# Varying a nanobody against a Pseudomonas FecR N-terminal domain protein

The target was a FecR N-terminal domain-containing protein from Pseudomonas.

Target sequence: MDTADDGLIGQVRLQALRRFLEIHRSPDDKDKLSALAQWLEQCPTHRQAFRELGQALAKVAEDPDVLETALEAMLLQYSAGSTRH

Starting nanobody, numbered sequentially along its chain: EVQLVESGGGVVQPGGSLRLSCAASGFTSNIIGMYWYRQAAGIERELIASINLDDSTNYVDSVKGRFTISRDNSENTMYLQMNSLRAEDTGLYYCAAFQLKRGRGRIVGPYEYWGQGTLVTVSS

All structures and binding outcomes described here were predicted by computation, and none was measured in an assay.

## Positions in CDR3 and CDR1

The first step made the mutation Arg104Gln in the nanobody's CDR3, and predicted affinity was about the same. Arg104 had formed a salt bridge with the target's Asp63 and rested against its Pro64. Glutamine, which is uncharged, kept only the proline contact, suggesting that the salt bridge added little. The starting design remained the reference, meaning the best design so far, on which each new mutation was made and against which it was judged.

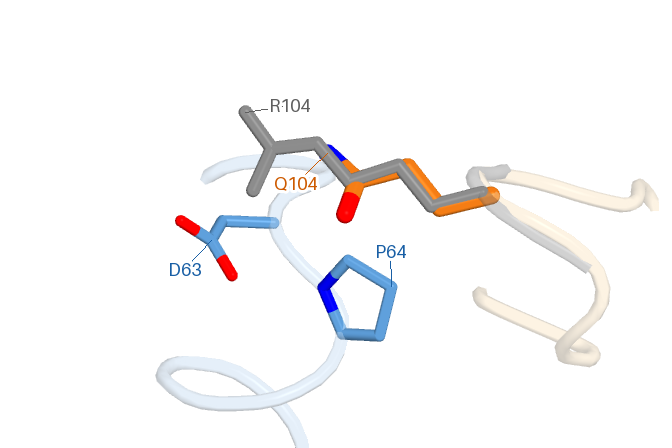
Arg104Gln, with the old side chain in gray, the new one in orange, and the target's Asp63 and Pro64 in blue. Each close-up shows one of several predicted models, with close polar atoms joined by dashes; the description keeps to bonds found in a majority of the models.

Lys101Arg, in the same loop, left computed binding essentially level. Neither the lysine nor the arginine made a lasting contact with the target, so exchanging one positive side chain for another apparently had nothing to act on. Lysine stayed.

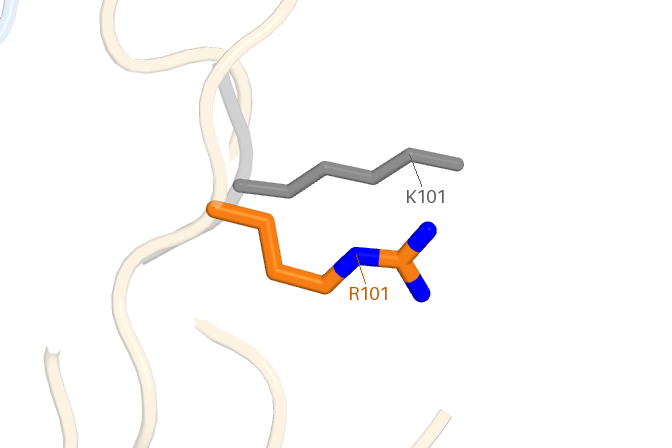
Lys101Arg in CDR3, with no target residue near enough to be drawn.

In CDR1, Met34Ser made no appreciable difference to predicted affinity and was not kept. A long, hydrophobic side chain gave way to a small, polar one, but neither was in steady contact with the target, which probably explains why so large a chemical change was tolerated.

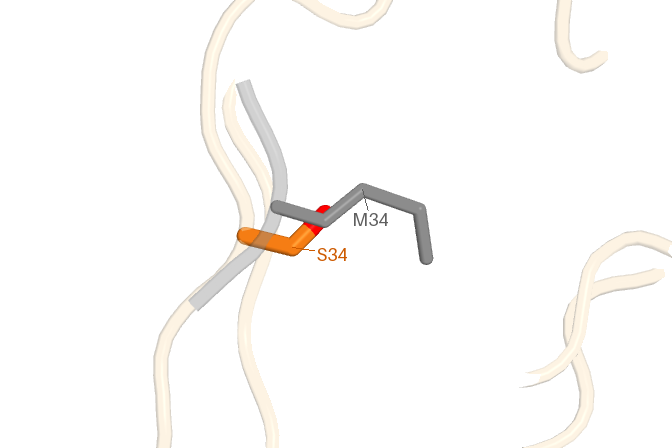
Met34Ser in CDR1, with no target residue close enough to show.

Back in CDR3, the Leu100Ser variant was expected to be a weaker binder than the reference. Leu100 had lain against the aromatic ring of the target's Phe50, a natural partner for a hydrophobic side chain. With serine, the nanobody could not be placed reliably on the target, so there were no new contacts to compare. Loss of nonpolar packing was a plausible cause, and the mutation was dropped.

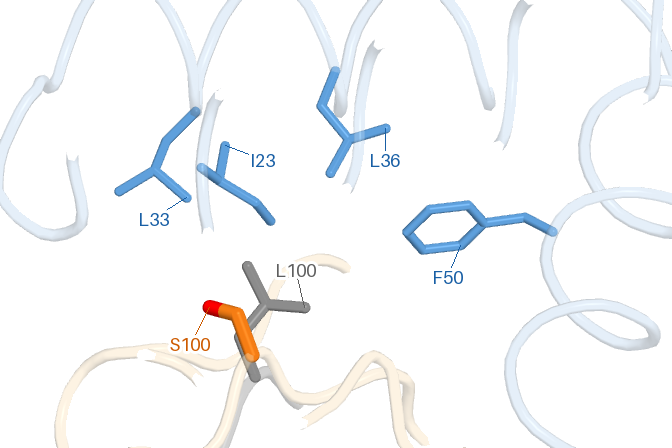
Leu100Ser, shown with the target's Ile23, Leu33, Leu36 and Phe50.

Leu100Val also lowered predicted affinity, and again no dependable binding arrangement emerged. Valine is hydrophobic, but it is shorter than leucine and branches closer to the backbone. Together with the serine result, this suggested that position 100 needed leucine's reach or shape as well as its nonpolar character. The reference kept leucine.

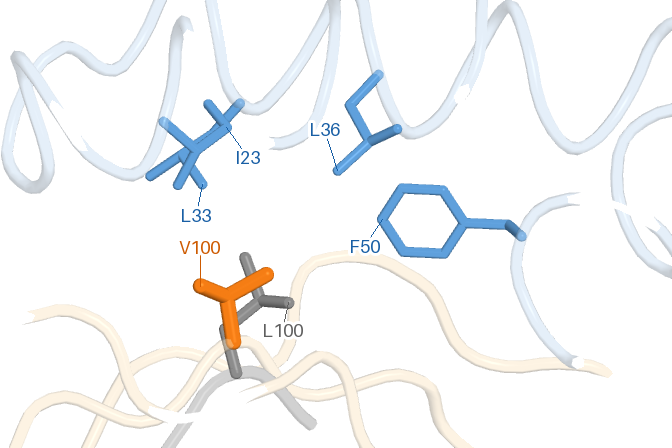
Leu100Val beside target residues Ile23, Leu33, Leu36 and Phe50.

## CDR2 and the middle of CDR3

With Ser56Asn in CDR2, computed binding went up, and this variant became the reference. Ser56 had made no persistent contact, whereas the somewhat longer asparagine brushed Gln38 and Glu41 on a target helix. The nanobody's Asp54 also gained a hydrogen bond to the target's Ser34. A neutral amide suits such a polar surface, although its own contacts were so light that part of the benefit may have come from how the surrounding loop settled.

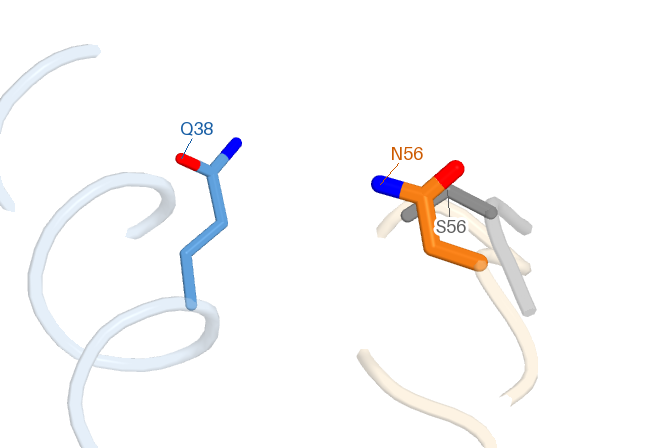
Ser56Asn next to the target's Gln38.

The next step, Ile107Val in CDR3, left predicted affinity about where it was. Like isoleucine, valine nestled against the target's Phe20, Ile23 and Pro27 and made a backbone hydrogen bond to its His24. Both side chains are hydrophobic and beta-branched, and isoleucine's extra carbon appeared dispensable. With no gain, the reference stood.

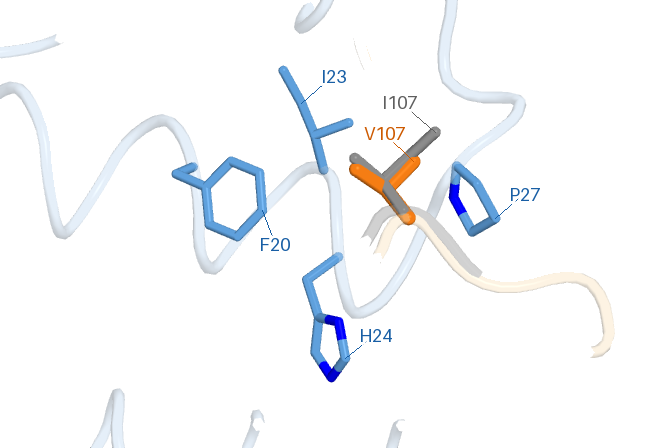
Ile107Val among the target's Phe20, Ile23, His24 and Pro27.

The Arg104Lys variant was expected to bind about as well as the reference and was not adopted. Lysine preserved the positive charge, the salt bridge to the target's Asp63 and the contact with its Pro64, so similar chemistry went with a similar result.

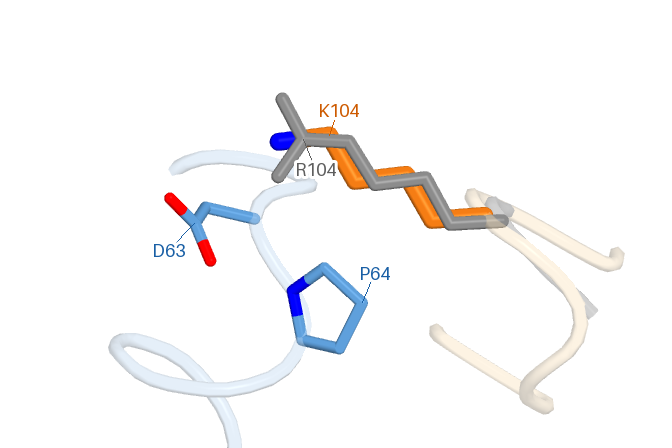
Arg104Lys with the target's Asp63 and Pro64.

Leu53Phe, in CDR2, produced no real change in computed binding. Leucine had only grazed the target's Leu33 and Ala37, while the larger phenylalanine sat more firmly against its Leu33 and Ser34. However, hydrogen bonds from the nanobody's Asp54 to target Ser34 and from its Asn58 to target Glu41 disappeared. Better packing may have been offset by the lost polar contacts, and leucine was retained.

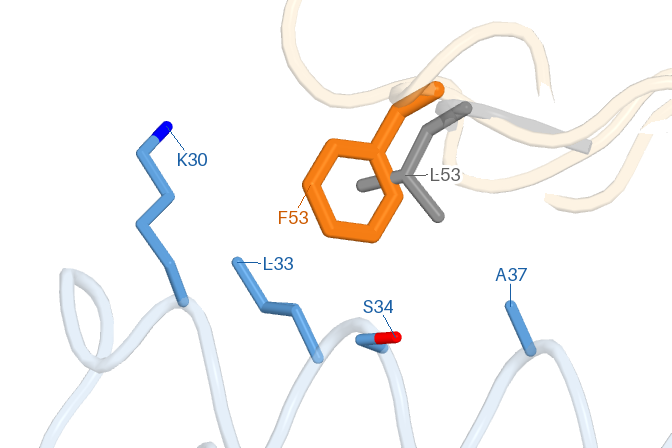
Leu53Phe alongside target residues Lys30, Leu33, Ser34 and Ala37.

## CDR3 around the target's Pro64

Arg104Leu gave much the same predicted affinity as the reference and was set aside. Leucine could not reproduce arginine's salt bridge with the target's Asp63, but it still leaned on Pro64 next to it. As with glutamine, the result suggested that charge at this position was optional.

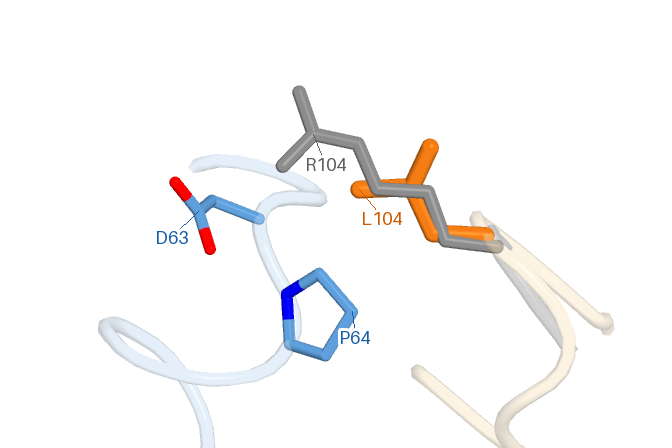
Arg104Leu near Asp63 and Pro64 of the target.

Two residues along, Arg106Val made computed binding go down. Arg106 had formed salt bridges with the target's Asp65 and Glu68, hydrogen-bonded to its His24, and lain against both His24 and Pro64. Valine retained only the Pro64 contact, and the nanobody's Arg104 lost its hold on target Asp63 and Pro64. New contacts from the nanobody's Leu53 to target Ala37 and from its Arg102 to target Pro27 evidently did not compensate. A short, neutral side chain seemed a poor match for this acidic patch, and arginine stayed.

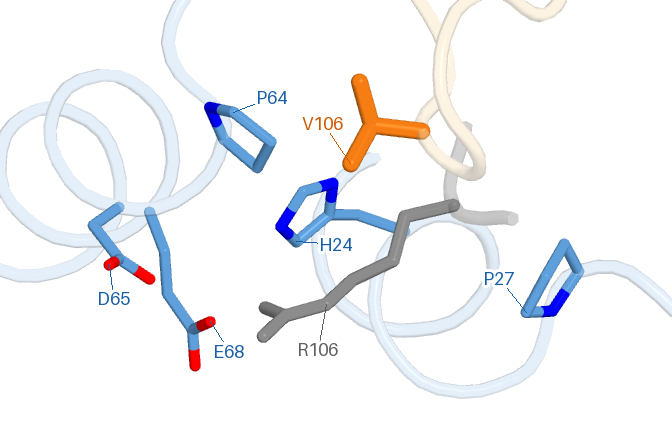
Arg106Val with the target's His24, Pro27, Pro64, Asp65 and Glu68.

Arg104Gly removed a side chain altogether, and predicted affinity held roughly steady. The salt bridge to the target's Asp63 was gone, and only a faint contact with its Pro64 remained. Since glutamine, lysine, leucine and glycine had all been tolerated, this side chain probably contributed little. Salt bridges can be worth less than they look, because charged groups give up favorable interactions with water in order to pair. The reference was unchanged.

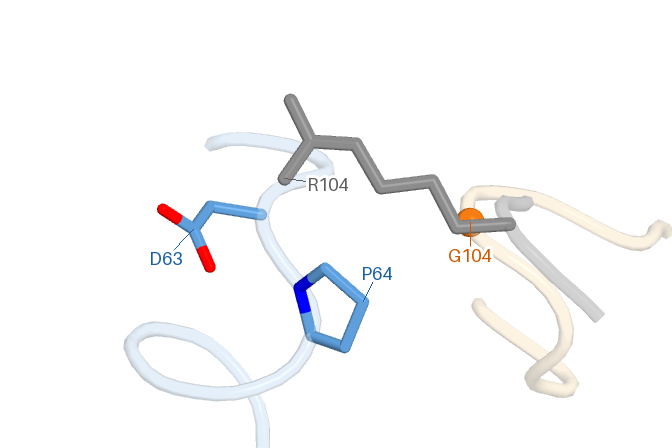
Arg104Gly beside target residues Asp63 and Pro64.

With Val108Thr, the nanobody was expected to be neither a stronger nor a weaker binder. Valine had fitted against the target's Pro64 and Leu67. Threonine, similar in shape but bearing a hydroxyl, made only glancing contacts with target Phe20, Glu62 and Leu67. Meanwhile, the nanobody's Leu100 picked up a contact with target Ile23, which may have balanced the looser fit. The mutation was not carried forward.

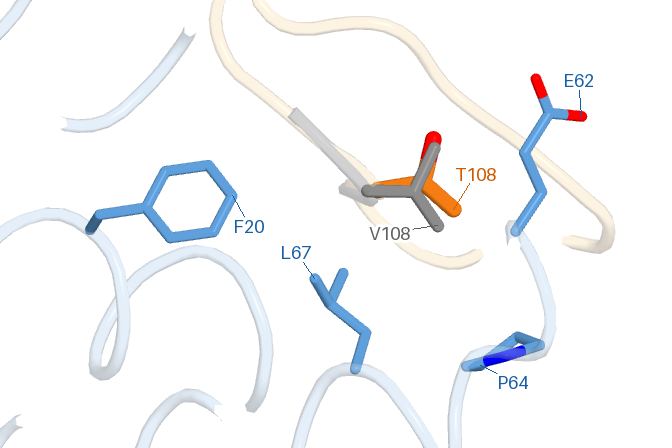
Val108Thr among the target's Phe20, Glu62, Pro64 and Leu67.

For Arg106Trp, predicted affinity was lower. Tryptophan lay against the target's His24, Pro64 and Glu68, but it lacked arginine's salt bridges to Asp65 and Glu68 and its hydrogen bond to His24. Elsewhere in the nanobody, Arg104 again let go of target Asp63 and Pro64, and Val108 also lost Pro64, although Leu100 gained target Ile23. A small and a large neutral residue had now both fallen short, pointing to a need for arginine's charge and hydrogen bonding that bulk could not meet. The reference kept Arg106.

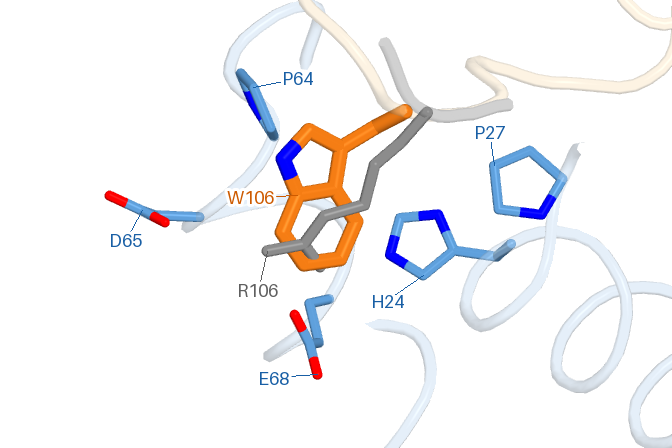
Arg106Trp with target residues His24, Pro27, Pro64, Asp65 and Glu68.

## Across the three binding loops

The Asn30Gly variant, altered in CDR1, was expected to be a much stronger binder and became the new reference. Neither asparagine nor glycine had a stable contact with the target. Over in CDR3, Leu100 gained a contact with target Ile23, while Ile107 lost its contact with target Phe20. These shifts did not explain so large an effect. Glycine can adopt backbone angles that are difficult for other residues and might have eased the shape of CDR1, but that remained conjecture.

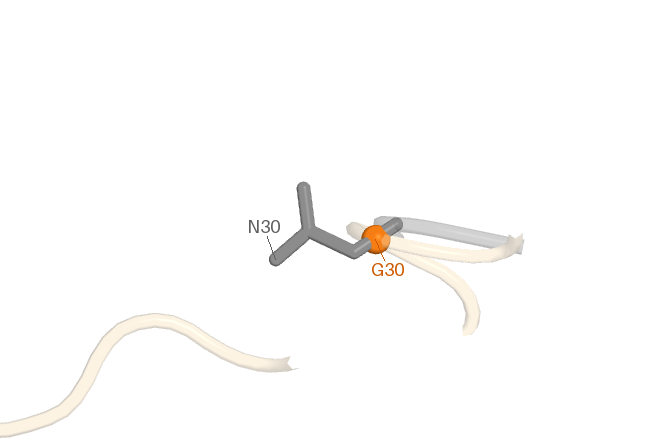
Asn30Gly in CDR1, with no target residue within drawing range.

Lys101Arg was then made on the reference carrying Ser56Asn and Asn30Gly. Computed binding went up, and the mutation was kept. In this background, Lys101 had lightly touched the target's Glu62, and arginine turned that encounter into a salt bridge. The nanobody's Val108 also came to rest against Glu62, and its Gly109 formed a backbone-to-backbone hydrogen bond with target Ala61. In exchange, the nanobody's Leu100 lost contact with target Phe50, and its Tyr111 lost a hydrogen bond to Glu62.

Arginine's longer reach and broad charged tip probably suited the glutamate better. The same mutation had been neutral in the starting design, where position 101 had no steady partner, so its value appeared to depend on the rest of the nanobody.

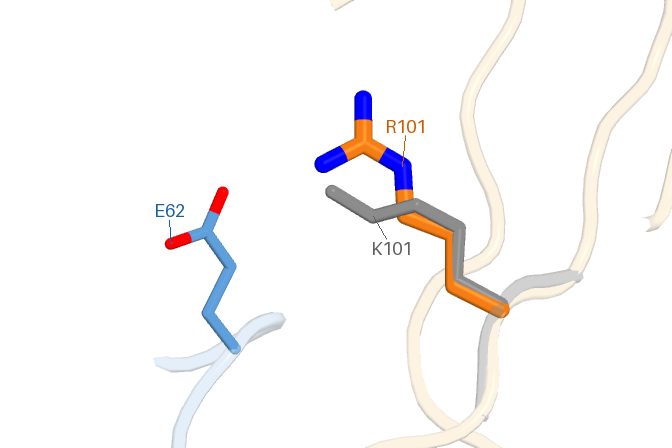
Lys101Arg next to the target's Glu62.

With Arg106Leu, predicted affinity was far lower, and the mutation was discarded. Leucine met the target's Pro64 and Leu67 but gave up the contact with His24 and the salt bridges to Asp65 and Glu68. The nanobody also shifted on the target. Its Asn52 lost a hydrogen bond to target Glu41, its Phe98 parted from target Arg51, and its Leu100 left target Phe20, while its Arg102 gained a contact with target Pro27. Like valine and tryptophan, leucine offered no charge to the acidic patch, supporting the idea that Arg106 helped anchor CDR3.

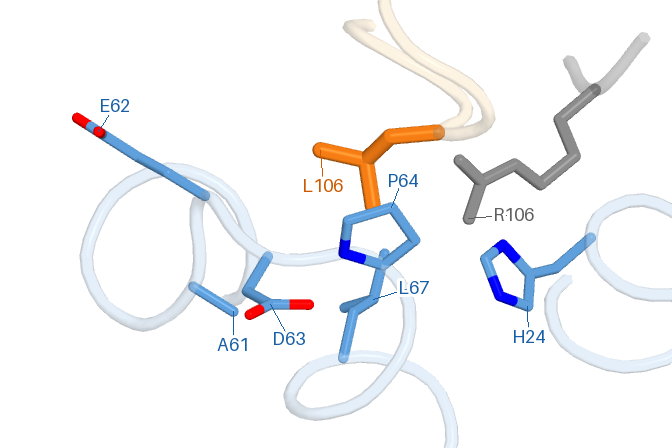
Arg106Leu, with the old binder laid onto the new pose, near the target's His24, Ala61, Glu62, Asp63, Pro64 and Leu67.

In CDR2, Asn56Arg sent computed binding down, so asparagine stayed. It had skimmed the target's Gln38 and Glu41, whereas arginine settled against Gln38 and formed no salt bridge with the nearby glutamate. The backbone hydrogen bond between the nanobody's Gly109 and target Ala61 was lost as well. The long side chain may have disturbed the overall fit, although the contacts did not show how.

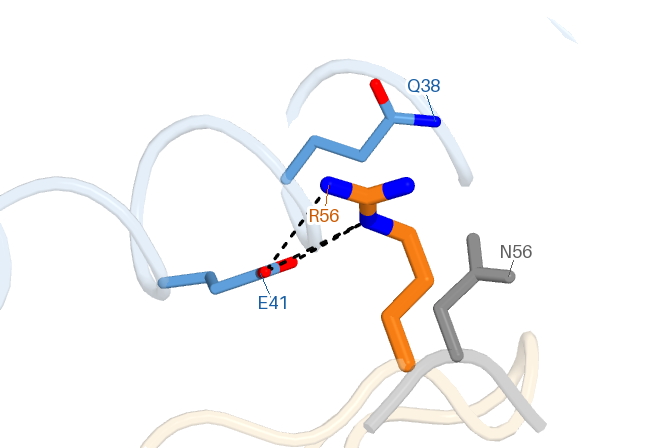
Asn56Arg beside the target's Gln38 and Glu41.

## The whole interface

The best design overall carried Asn30Gly, Ser56Asn and Lys101Arg. Its predicted affinity was far higher than that of the starting nanobody, and its interface was modelled with confidence.

Final sequence: EVQLVESGGGVVQPGGSLRLSCAASGFTSGIIGMYWYRQAAGIERELIASINLDDNTNYVDSVKGRFTISRDNSENTMYLQMNSLRAEDTGLYYCAAFQLRRGRGRIVGPYEYWGQGTLVTVSS

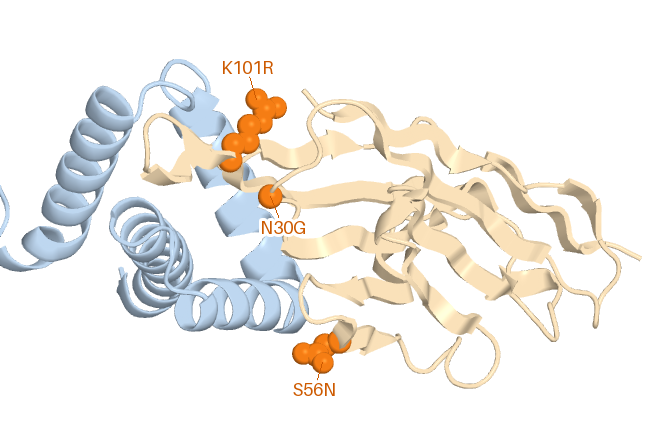
The whole final complex, with the target in pale blue, the nanobody in pale orange, and the side chains that differ from the start as orange spheres.

The predictions favored a binder whose CDR3 brought positive charge to particular acidic residues on the target. The clearest case was Arg106, paired with target Asp65 and Glu68, followed by Arg101 once it could reach target Glu62. The nanobody's Arg104 formed salt bridges too, but every replacement tried there was tolerated. Its Arg102 paired with target Asp28 and its Glu112 with target Arg51, though neither position was varied.

They also favored hydrophobic side chains against the target's helices. Position 100 did best with leucine, which ended up against target Phe20 and Ile23. The nanobody's Phe98 and Pro110, both untested, met target Phe50 and its surroundings, while positions 107 and 108 each accepted another beta-branched residue. In CDR2, polar side chains supplied hydrogen bonds, from Asn52 and Asn58 to target Glu41 and from Asp54 to target Ser34. Asparagine was the preferred residue among those tried at 56, and glycine was strongly favored over asparagine at 30 despite having no steady target contact.

By these predictions, the changes to avoid were a neutral hydrophobic residue at 106, whatever its size, a shorter side chain at 100, and arginine at 56.